Side-chain chemistry at a nanobody interface with an acetyltransferase

This site on the gammaproteobacterial ribosomal protein S18-alanine N-acetyltransferase posed a problem of mixed chemistry. Tryptophans, tyrosines and aliphatic side chains lay among charged and polar groups, so a binder had to cover nonpolar surface while accommodating groups that are costly to remove from water.

The target sequence: MKNKIIFSKITDQDWPQIMAIEQQAYPNPWPLKIMLDCQQAGYQCIKGCYESSPQTILCYAFLMIGFEESNLLNISVNPNYQRQSIASQLLYRLLLISRINHAKQMWLEVRESNQPAIAMYEKHGFRRIGLRKNYYQYTTKHGTQVKEHAILMSKSIV

The starting nanobody: EVQLLESGGGEVQPGGSLRLSCAASGFTFSSSHMSWYRQAPGKQREWVSTINYEGRTNYAESVKGRFTISRDNAKNTLYLQMSSLRAEDTAVYYCAKASGSYHGVWGAPDSWGQGTLVTVKP

The two are predicted to dock like this:
Amino acid sequence: MKNKIIFSKITDQDWPQIMAIEQQAYPNPWPLKIMLDCQQAGYQCIKGCYESSPQTILCYAFLMIGFEESNLLNISVNPNYQRQSIASQLLYRLLLISRINHAKQMWLEVRESNQPAIAMYEKHGFRRIGLRKNYYQYTTKHGTQVKEHAILMSKSIV
Amino acid sequence: EVQLLESGGGEVQPGGSLRLSCAASGFTFSSSHMSWYRQAPGKQREWVSTINYEGRTNYAESVKGRFTISRDNAKNTLYLQMSSLRAEDTAVYYCAKASGSYHGVWGAPDSWGQGTLVTVKP
């Protein structure tokens, strides 16, 4: 592998770059307050960087470890990079973290319209478990009101 | 405006029990995931338990089997029944809700209560 991704914990110096990625990547981005609250609560807050460019954040995730379960709350890739390979490597790392912490299931929810993410999750063995009708409700940058279903997915971790 | 008001904290002997309540307003309680967190003096805040909008629960390993989270959607109230309390359970306990307004997955806390102190005396 030519350009290895190194995964590590998010540090205080990383937040400006992470927030720039979050704002660029989503019409309904997380505010910094929520990210800081996850860190304060002891969640797994992970970033990925190329070994050759350790100051440039490629991706990040927020993972909550519960009793025999984990919940993937946010997984994001810098839009300036090819997303699927980077996202898959990060997801695999999060599954390893979950297994080491004795999780037997990983849970997530995803917008129904995010078919590329759903396909990636299914490729990694996630199954659709349920649907929350019109759970996501937000206003886009252009003033459009959006209501979308959330798809609940889970994967057994062996 | 979201408001979360915890109550029910106090002093208790080891092995004792307390029931915490969190009165919620300013959002649709019945469609929200709700959680309890705690913070002991000088320590990082830690997740204790979550109950989703359908009633599925999960607990931190340290409290599993001793604490029970529940909700009463008619009263907009979240509960934490704590039993077999130990000295290490001494902390300020916080009620939190998650928002569905943000991308990706739900479950990240976006609003917090002011907390209620639980002290387990030696």

All structures and all judgments of binding here came from computation, not from experiments. Residues are numbered sequentially along each chain, without an antibody scheme, and belong to the nanobody unless marked as the target's. Each mutant was made from, and compared with, the best design so far, called the parent.

The first mutant combined Y102->G and P109->A in CDR3. Y102 had rested against target W30, P31 and I34, while P109 only grazed the target. Predicted binding was greatly reduced, and no reliable pose emerged. Losing an aromatic ring and loosening the loop could both have contributed.

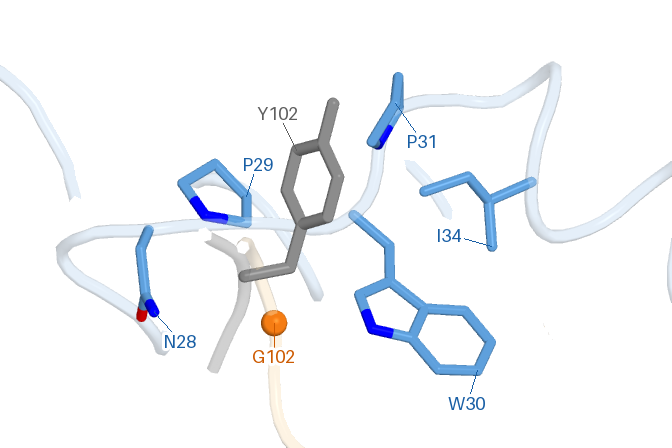
Y102->G beside target W30, P31 and I34, with the old side chain in gray, the new residue in orange and target residues in blue. These views use one predicted model apiece and draw its polar contacts as dashes; the discussion ignores those that don't recur across predictions.

H33->W in CDR1 was paired with N58->Y in CDR2. H33 had hydrogen-bonded to target R132, and N58 had touched target G66 while hydrogen-bonding to target E69 and the backbone of target F67. Predicted affinity was lower. The mutant could not be placed with confidence, although the larger rings may have disturbed those polar contacts.

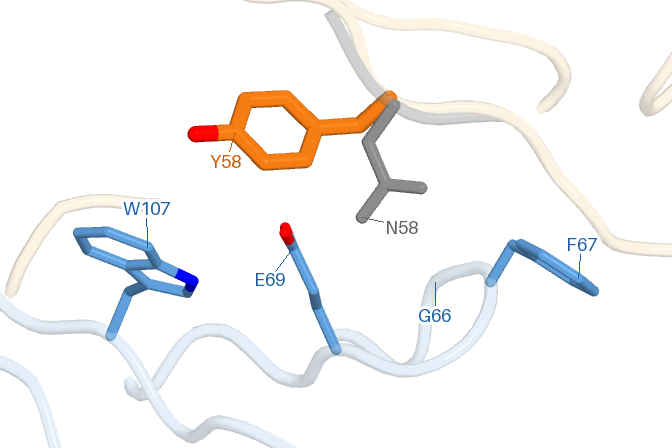
N58->Y, overlaid on the parent's pose, near target G66, F67, E69 and W107.

H33->W was next combined with Y102->S, altering both the hydrogen-bond partner of target R132 and the ring lying on target W30, P31 and I34. The pair was predicted to be severely damaging. No dependable structure was obtained, but serine is probably too small to cover the surface that tyrosine did.

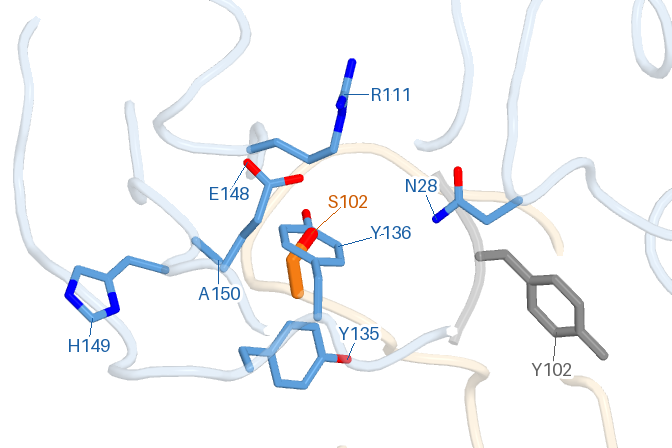
Y102->S, overlaid on the parent's pose, with target residues including N28, R111, Y135 and Y136.

Another mutant carried N58->D and, in CDR3, S101->P. N58 had hydrogen-bonded to target F67 and E69, whereas S101 only brushed target N28, Q137 and Y138. Predicted affinity was much lower, and the binding geometry was uncertain. Aspartate may have been repelled by target E69, or proline may have forced an unsuitable bend into the loop.

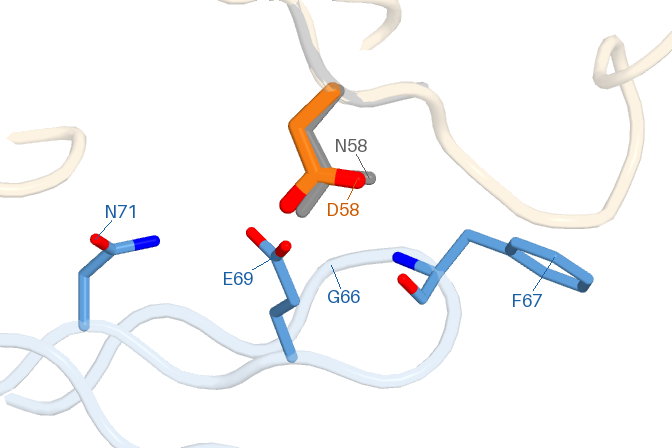
N58->D, overlaid on the parent's pose, beside target G66, F67, E69 and N71.

R56->S in CDR2 came together with Y102->S. R56 had formed a salt bridge with target E69 and leaned on target W107, while Y102 covered the patch around target W30. Predicted binding was sharply reduced, with no trustworthy pose. Shortening these side chains presumably gave up contact in separate parts of the site.

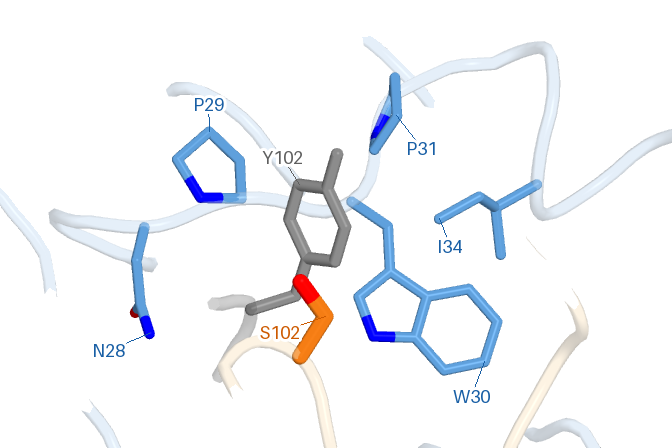
Y102->S, overlaid on the parent's pose, near target W30, P31 and I34.

G100->L and G107->I placed branched side chains in CDR3. G100 had lightly touched target Y135, Y136 and Q137, and G107 had skimmed target Y43 and L73. Together they were predicted to be highly damaging, and new contacts could not be assigned. A glycine with little contact can still matter, since it fits tight spaces and allows unusual backbone angles, and either role might have applied here.

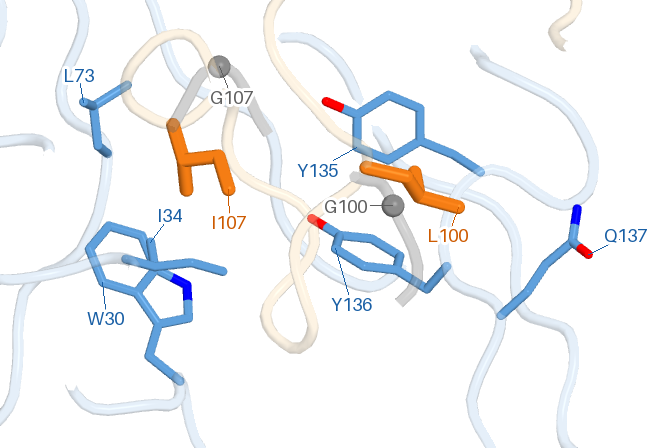
G100->L and G107->I among target W30, I34, L73, Y135, Y136 and Q137.

R56->F was joined by A108->S in CDR3. The arginine had engaged target E69 and W107, and the alanine had sat against target W30. This mutant had far lower predicted affinity and no reliable pose. Phenylalanine could not preserve the salt bridge, and a hydroxyl may have been poorly suited to the tryptophan surface.

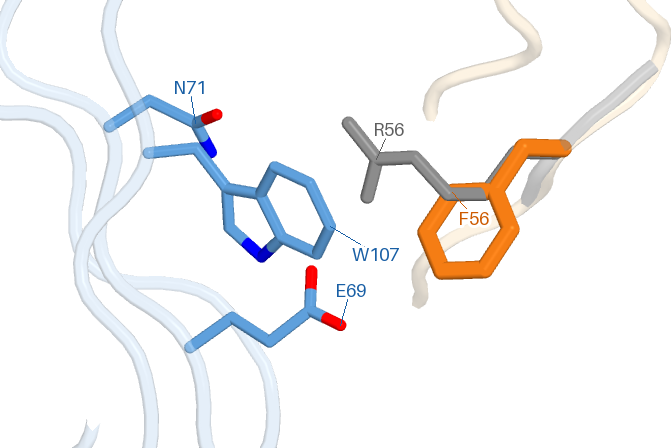
R56->F, overlaid on the parent's pose, beside target E69, N71 and W107.

Y102->S was then made alone, removing the ring from target W30, P31 and I34. Predicted binding was greatly reduced. Although the pose was unresolved, this loss belonged to a single substitution, suggesting that the nonpolar patch needed a broad side chain over it. Y102->S could therefore have sufficed to explain the earlier pairs containing it, which said little about H33->W or R56->S.

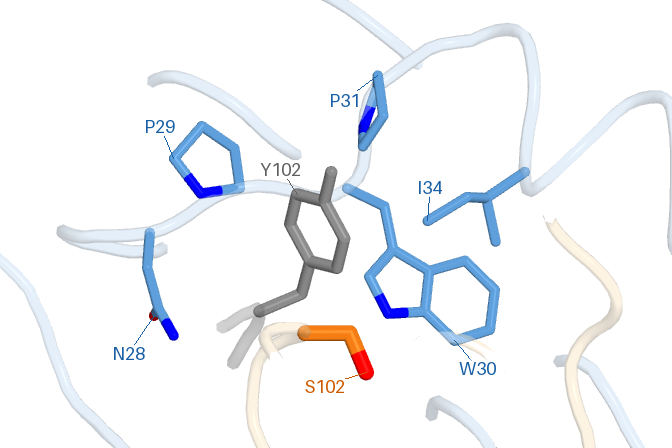
Y102->S with target N28, P29, W30, P31 and I34.

W106->M changed a CDR3 residue that had lain against target E109. Predicted binding was improved, and this mutant became the parent. Methionine contacted target N71 and W107 as well as E109. Elsewhere, the S99 backbone gained a hydrogen bond to target Y135, and H103 lost one to target N74. In this setting, a flexible side chain may have settled more easily against the target's strands.

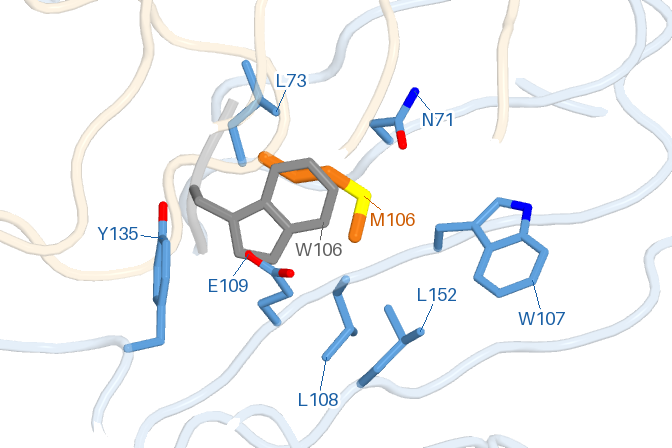
W106->M among target residues including N71, W107 and E109.

The next mutant combined Y53->P in CDR2 with the reversal M106->W. Y53 had touched target R132, and M106 had touched target N71, W107 and E109. Predicted affinity was higher, and both substitutions were carried forward. P53 still met target R132, which gained a salt bridge from E54, while W106 now contacted target M64 and hydrogen-bonded to target N71. Because this parent differed from the start only by Y53->P, its advantage over the start belonged to proline, which perhaps held CDR2 in a more suitable shape.

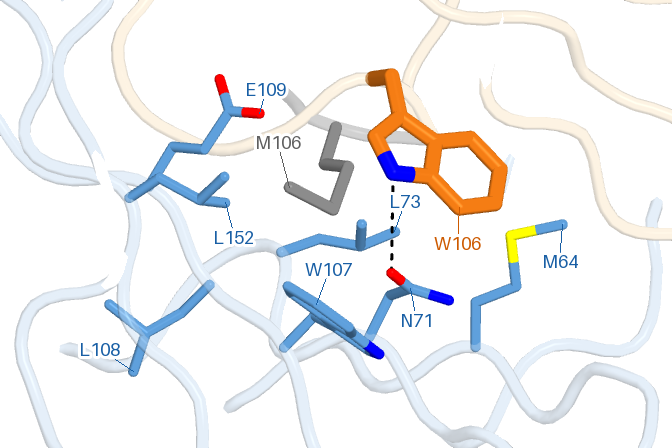
M106->W among target residues including M64, N71, W107 and E109.

N52->W and N58->F put aromatic rings into CDR2. N52 had scarcely reached target R132, and N58 in this parent had touched and hydrogen-bonded to target E69. The pair was predicted to be advantageous and gave the new parent. W52 lay against target W107 and L152, and F58 against target E69 and W107, while H33 gained a hydrogen bond to target Y135. Burial of the surface around target W107 plausibly outweighed the lost asparagine hydrogen bond, though neither ring was tested alone.

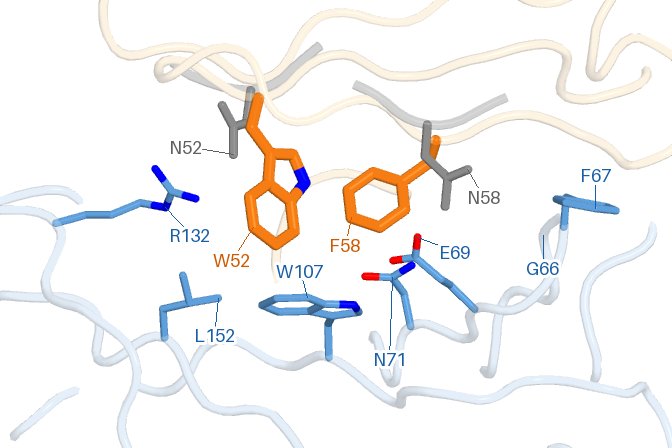
N52->W and N58->F with target residues including E69, W107, R132 and L152.

Y102->F was paired with G107->D. Y102 had covered target W30, P31 and I34, and the G107 backbone had hydrogen-bonded to target Y43. Predicted binding was strongly reduced. Phenylalanine kept the ring contacts, and D107 hydrogen-bonded to target N71, while W106 lost its own bond to that residue and its contact with target M64. Aspartate may thus have displaced its neighbor, but a role for the missing tyrosine hydroxyl could not be excluded.

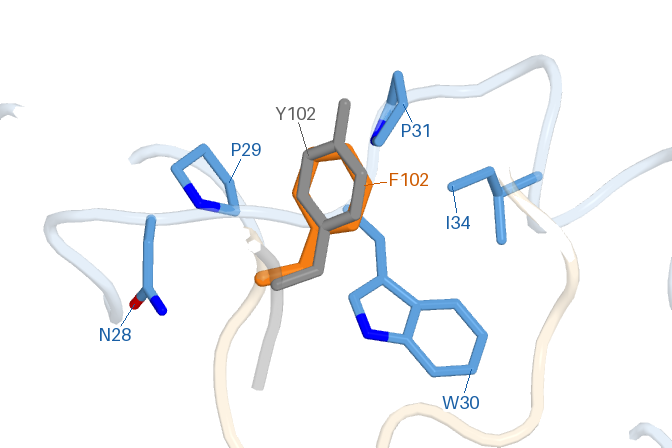
Y102->F beside target N28, P29, W30, P31 and I34.

R56->N was made with H103->A in CDR3. R56 had leaned on target W107. H103 had nestled among target E22, Y26, N28, W30 and N74, hydrogen-bonding to the glutamate through its side chain and to target N28 and W30 through its backbone. Predicted affinity was much lower. N56 made no lasting contact, and A103 kept only the contacts with target Y26 and N28 and the backbone bond to target W30. The loss probably reflected a partly emptied polar pocket, less cover on target W107, or both.

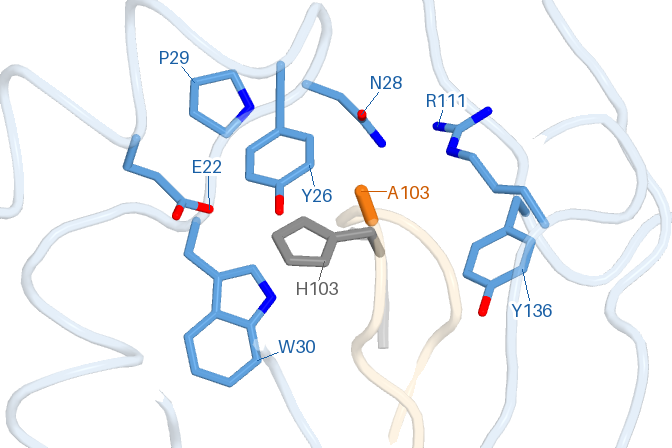
H103->A among target residues including E22, Y26, N28 and W30.

W106->M was tried in the current parent, where tryptophan touched target M64 and hydrogen-bonded to target N71. Predicted binding was essentially unchanged, and the parent was kept. Methionine contacted target N71, W107, L108 and E109, while H33 lost its hydrogen bond to target Y135. The earlier advantage of methionine apparently depended on the surrounding design, whose CDR2 had since changed.

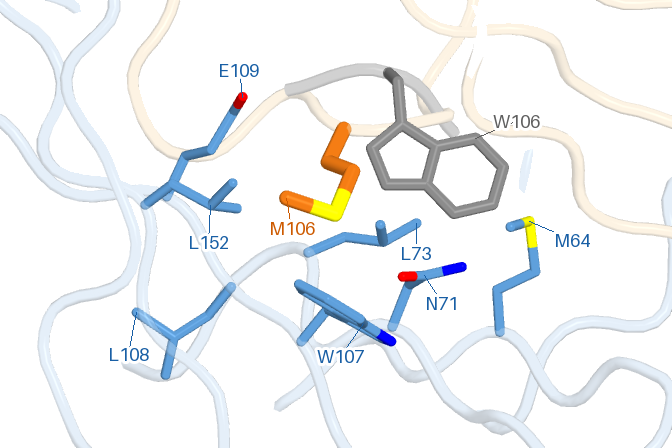
W106->M with target residues including M64, N71, W107, L108 and E109.

E54->R and G107->K introduced positive charges into CDR2 and CDR3. E54 had formed the salt bridge with target R132, and G107 the backbone hydrogen bond with target Y43. The combination was predicted to be very damaging and yielded no convincing pose. Arginine could have repelled target R132, and lysine may have lacked room among the largely nonpolar target Y43, M64 and L73.

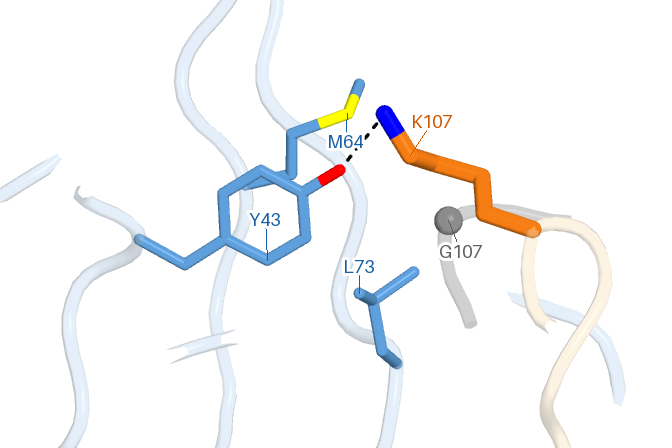
G107->K near target Y43, M64 and L73.

Y102->S and H103->D replaced adjacent rings, one lying on target W30, P31 and I34, the other in the pocket containing target E22. Predicted affinity was far lower. S102 hydrogen-bonded to target E22 and touched target W30, while D103 met target Y26, formed a salt bridge with target R111 and hydrogen-bonded to target N114. G100 also lost its backbone bond to target Q137. The new polar contacts seemingly could not replace the fit of the original rings.

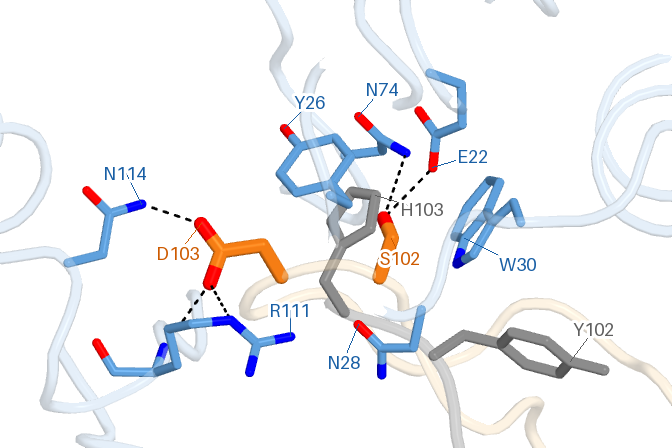
Y102->S and H103->D with target residues including E22, Y26, W30, R111 and N114.

E54->I was combined with G100->S. E54 had paired with target R132, and G100 had made a backbone-to-backbone hydrogen bond with target Q137. Predicted binding was greatly reduced. I54 found no stable partner, S100 only grazed target Y135, Y136 and Q137, and H33 lost its hydrogen bond to target Y135. Weakened polar attachment along this stretch was a likely cause, though the two substitutions could not be separated.

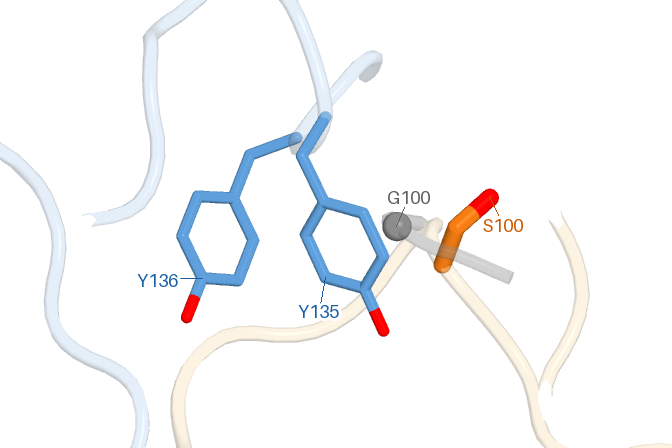
G100->S beside target Y135 and Y136.

H33->Y was paired with G100->Q. H33 had hydrogen-bonded to target E109 and Y135 and touched target R132, while G100 held the backbone of target Q137. The pair was predicted to be tolerated, with no clear gain, so the parent stayed. Y33 contacted the same residues, hydrogen-bonding to target E109 and R132. Q100 kept the backbone bond and added a hydrogen bond to the backbone of target Y135. Glycine was therefore not indispensable here, perhaps provided that the backbone pairing survived.

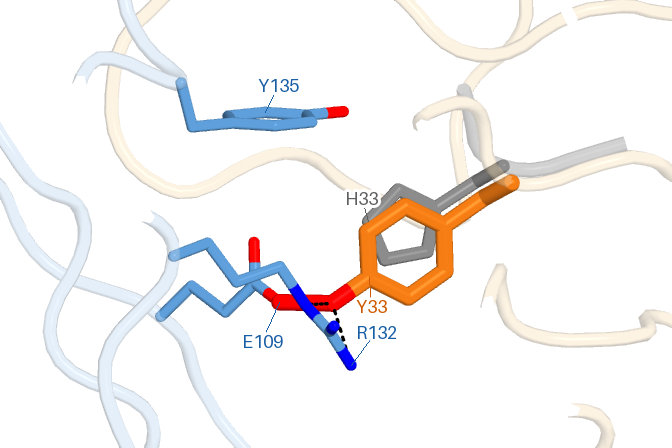
H33->Y beside target E109, R132 and Y135.

The best design overall carried N52->W, Y53->P and N58->F, with the original tryptophan restored at position 106. Its predicted affinity was much higher than that of the start, and its interface was modelled with confidence.

Its sequence: EVQLLESGGGEVQPGGSLRLSCAASGFTFSSSHMSWYRQAPGKQREWVSTIWPEGRTFYAESVKGRFTISRDNAKNTLYLQMSSLRAEDTAVYYCAKASGSYHGVWGAPDSWGQGTLVTVKP

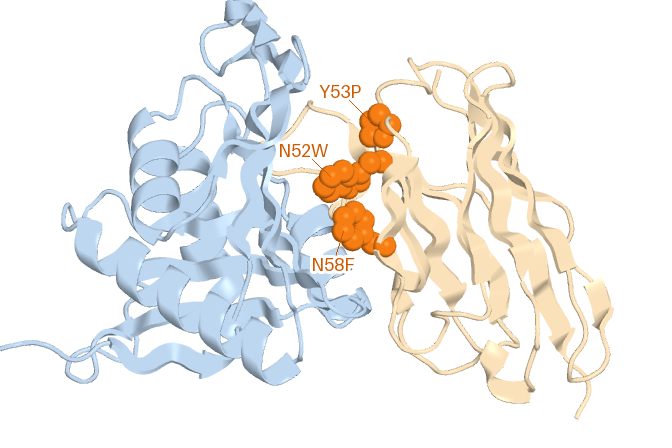
The whole final complex, with the target in pale blue, the nanobody in pale orange and the side chains that differ from the start as orange spheres.

Against this target, the predictions favored a CDR3 with tyrosine at 102 covering target W30, P31 and I34, and histidine at 103 in the pocket by target E22. The evidence was firmest for Y102, where serine was tested alone. Position 106 accepted either of two large, mostly nonpolar side chains, tryptophan or methionine. In CDR2, the predictions favored proline at 53, glutamate at 54 opposite target R132, and the aromatic pair W52 and F58 joining R56 around target W107. Framework residues, including Y37, R45 and W47, extended the modelled interface but were never varied.

The predictions argued against shrinking Y102 and, on the weaker evidence of paired substitutions, against replacing H103 or R56, removing the negative charge at 54, or putting a bulky or charged residue in place of G107. Positions 33 and 100 tolerated tyrosine and glutamine together, which maintained hydrogen bonding to the target, whereas mutants containing W33, L100 or S100 all had lower predicted affinity.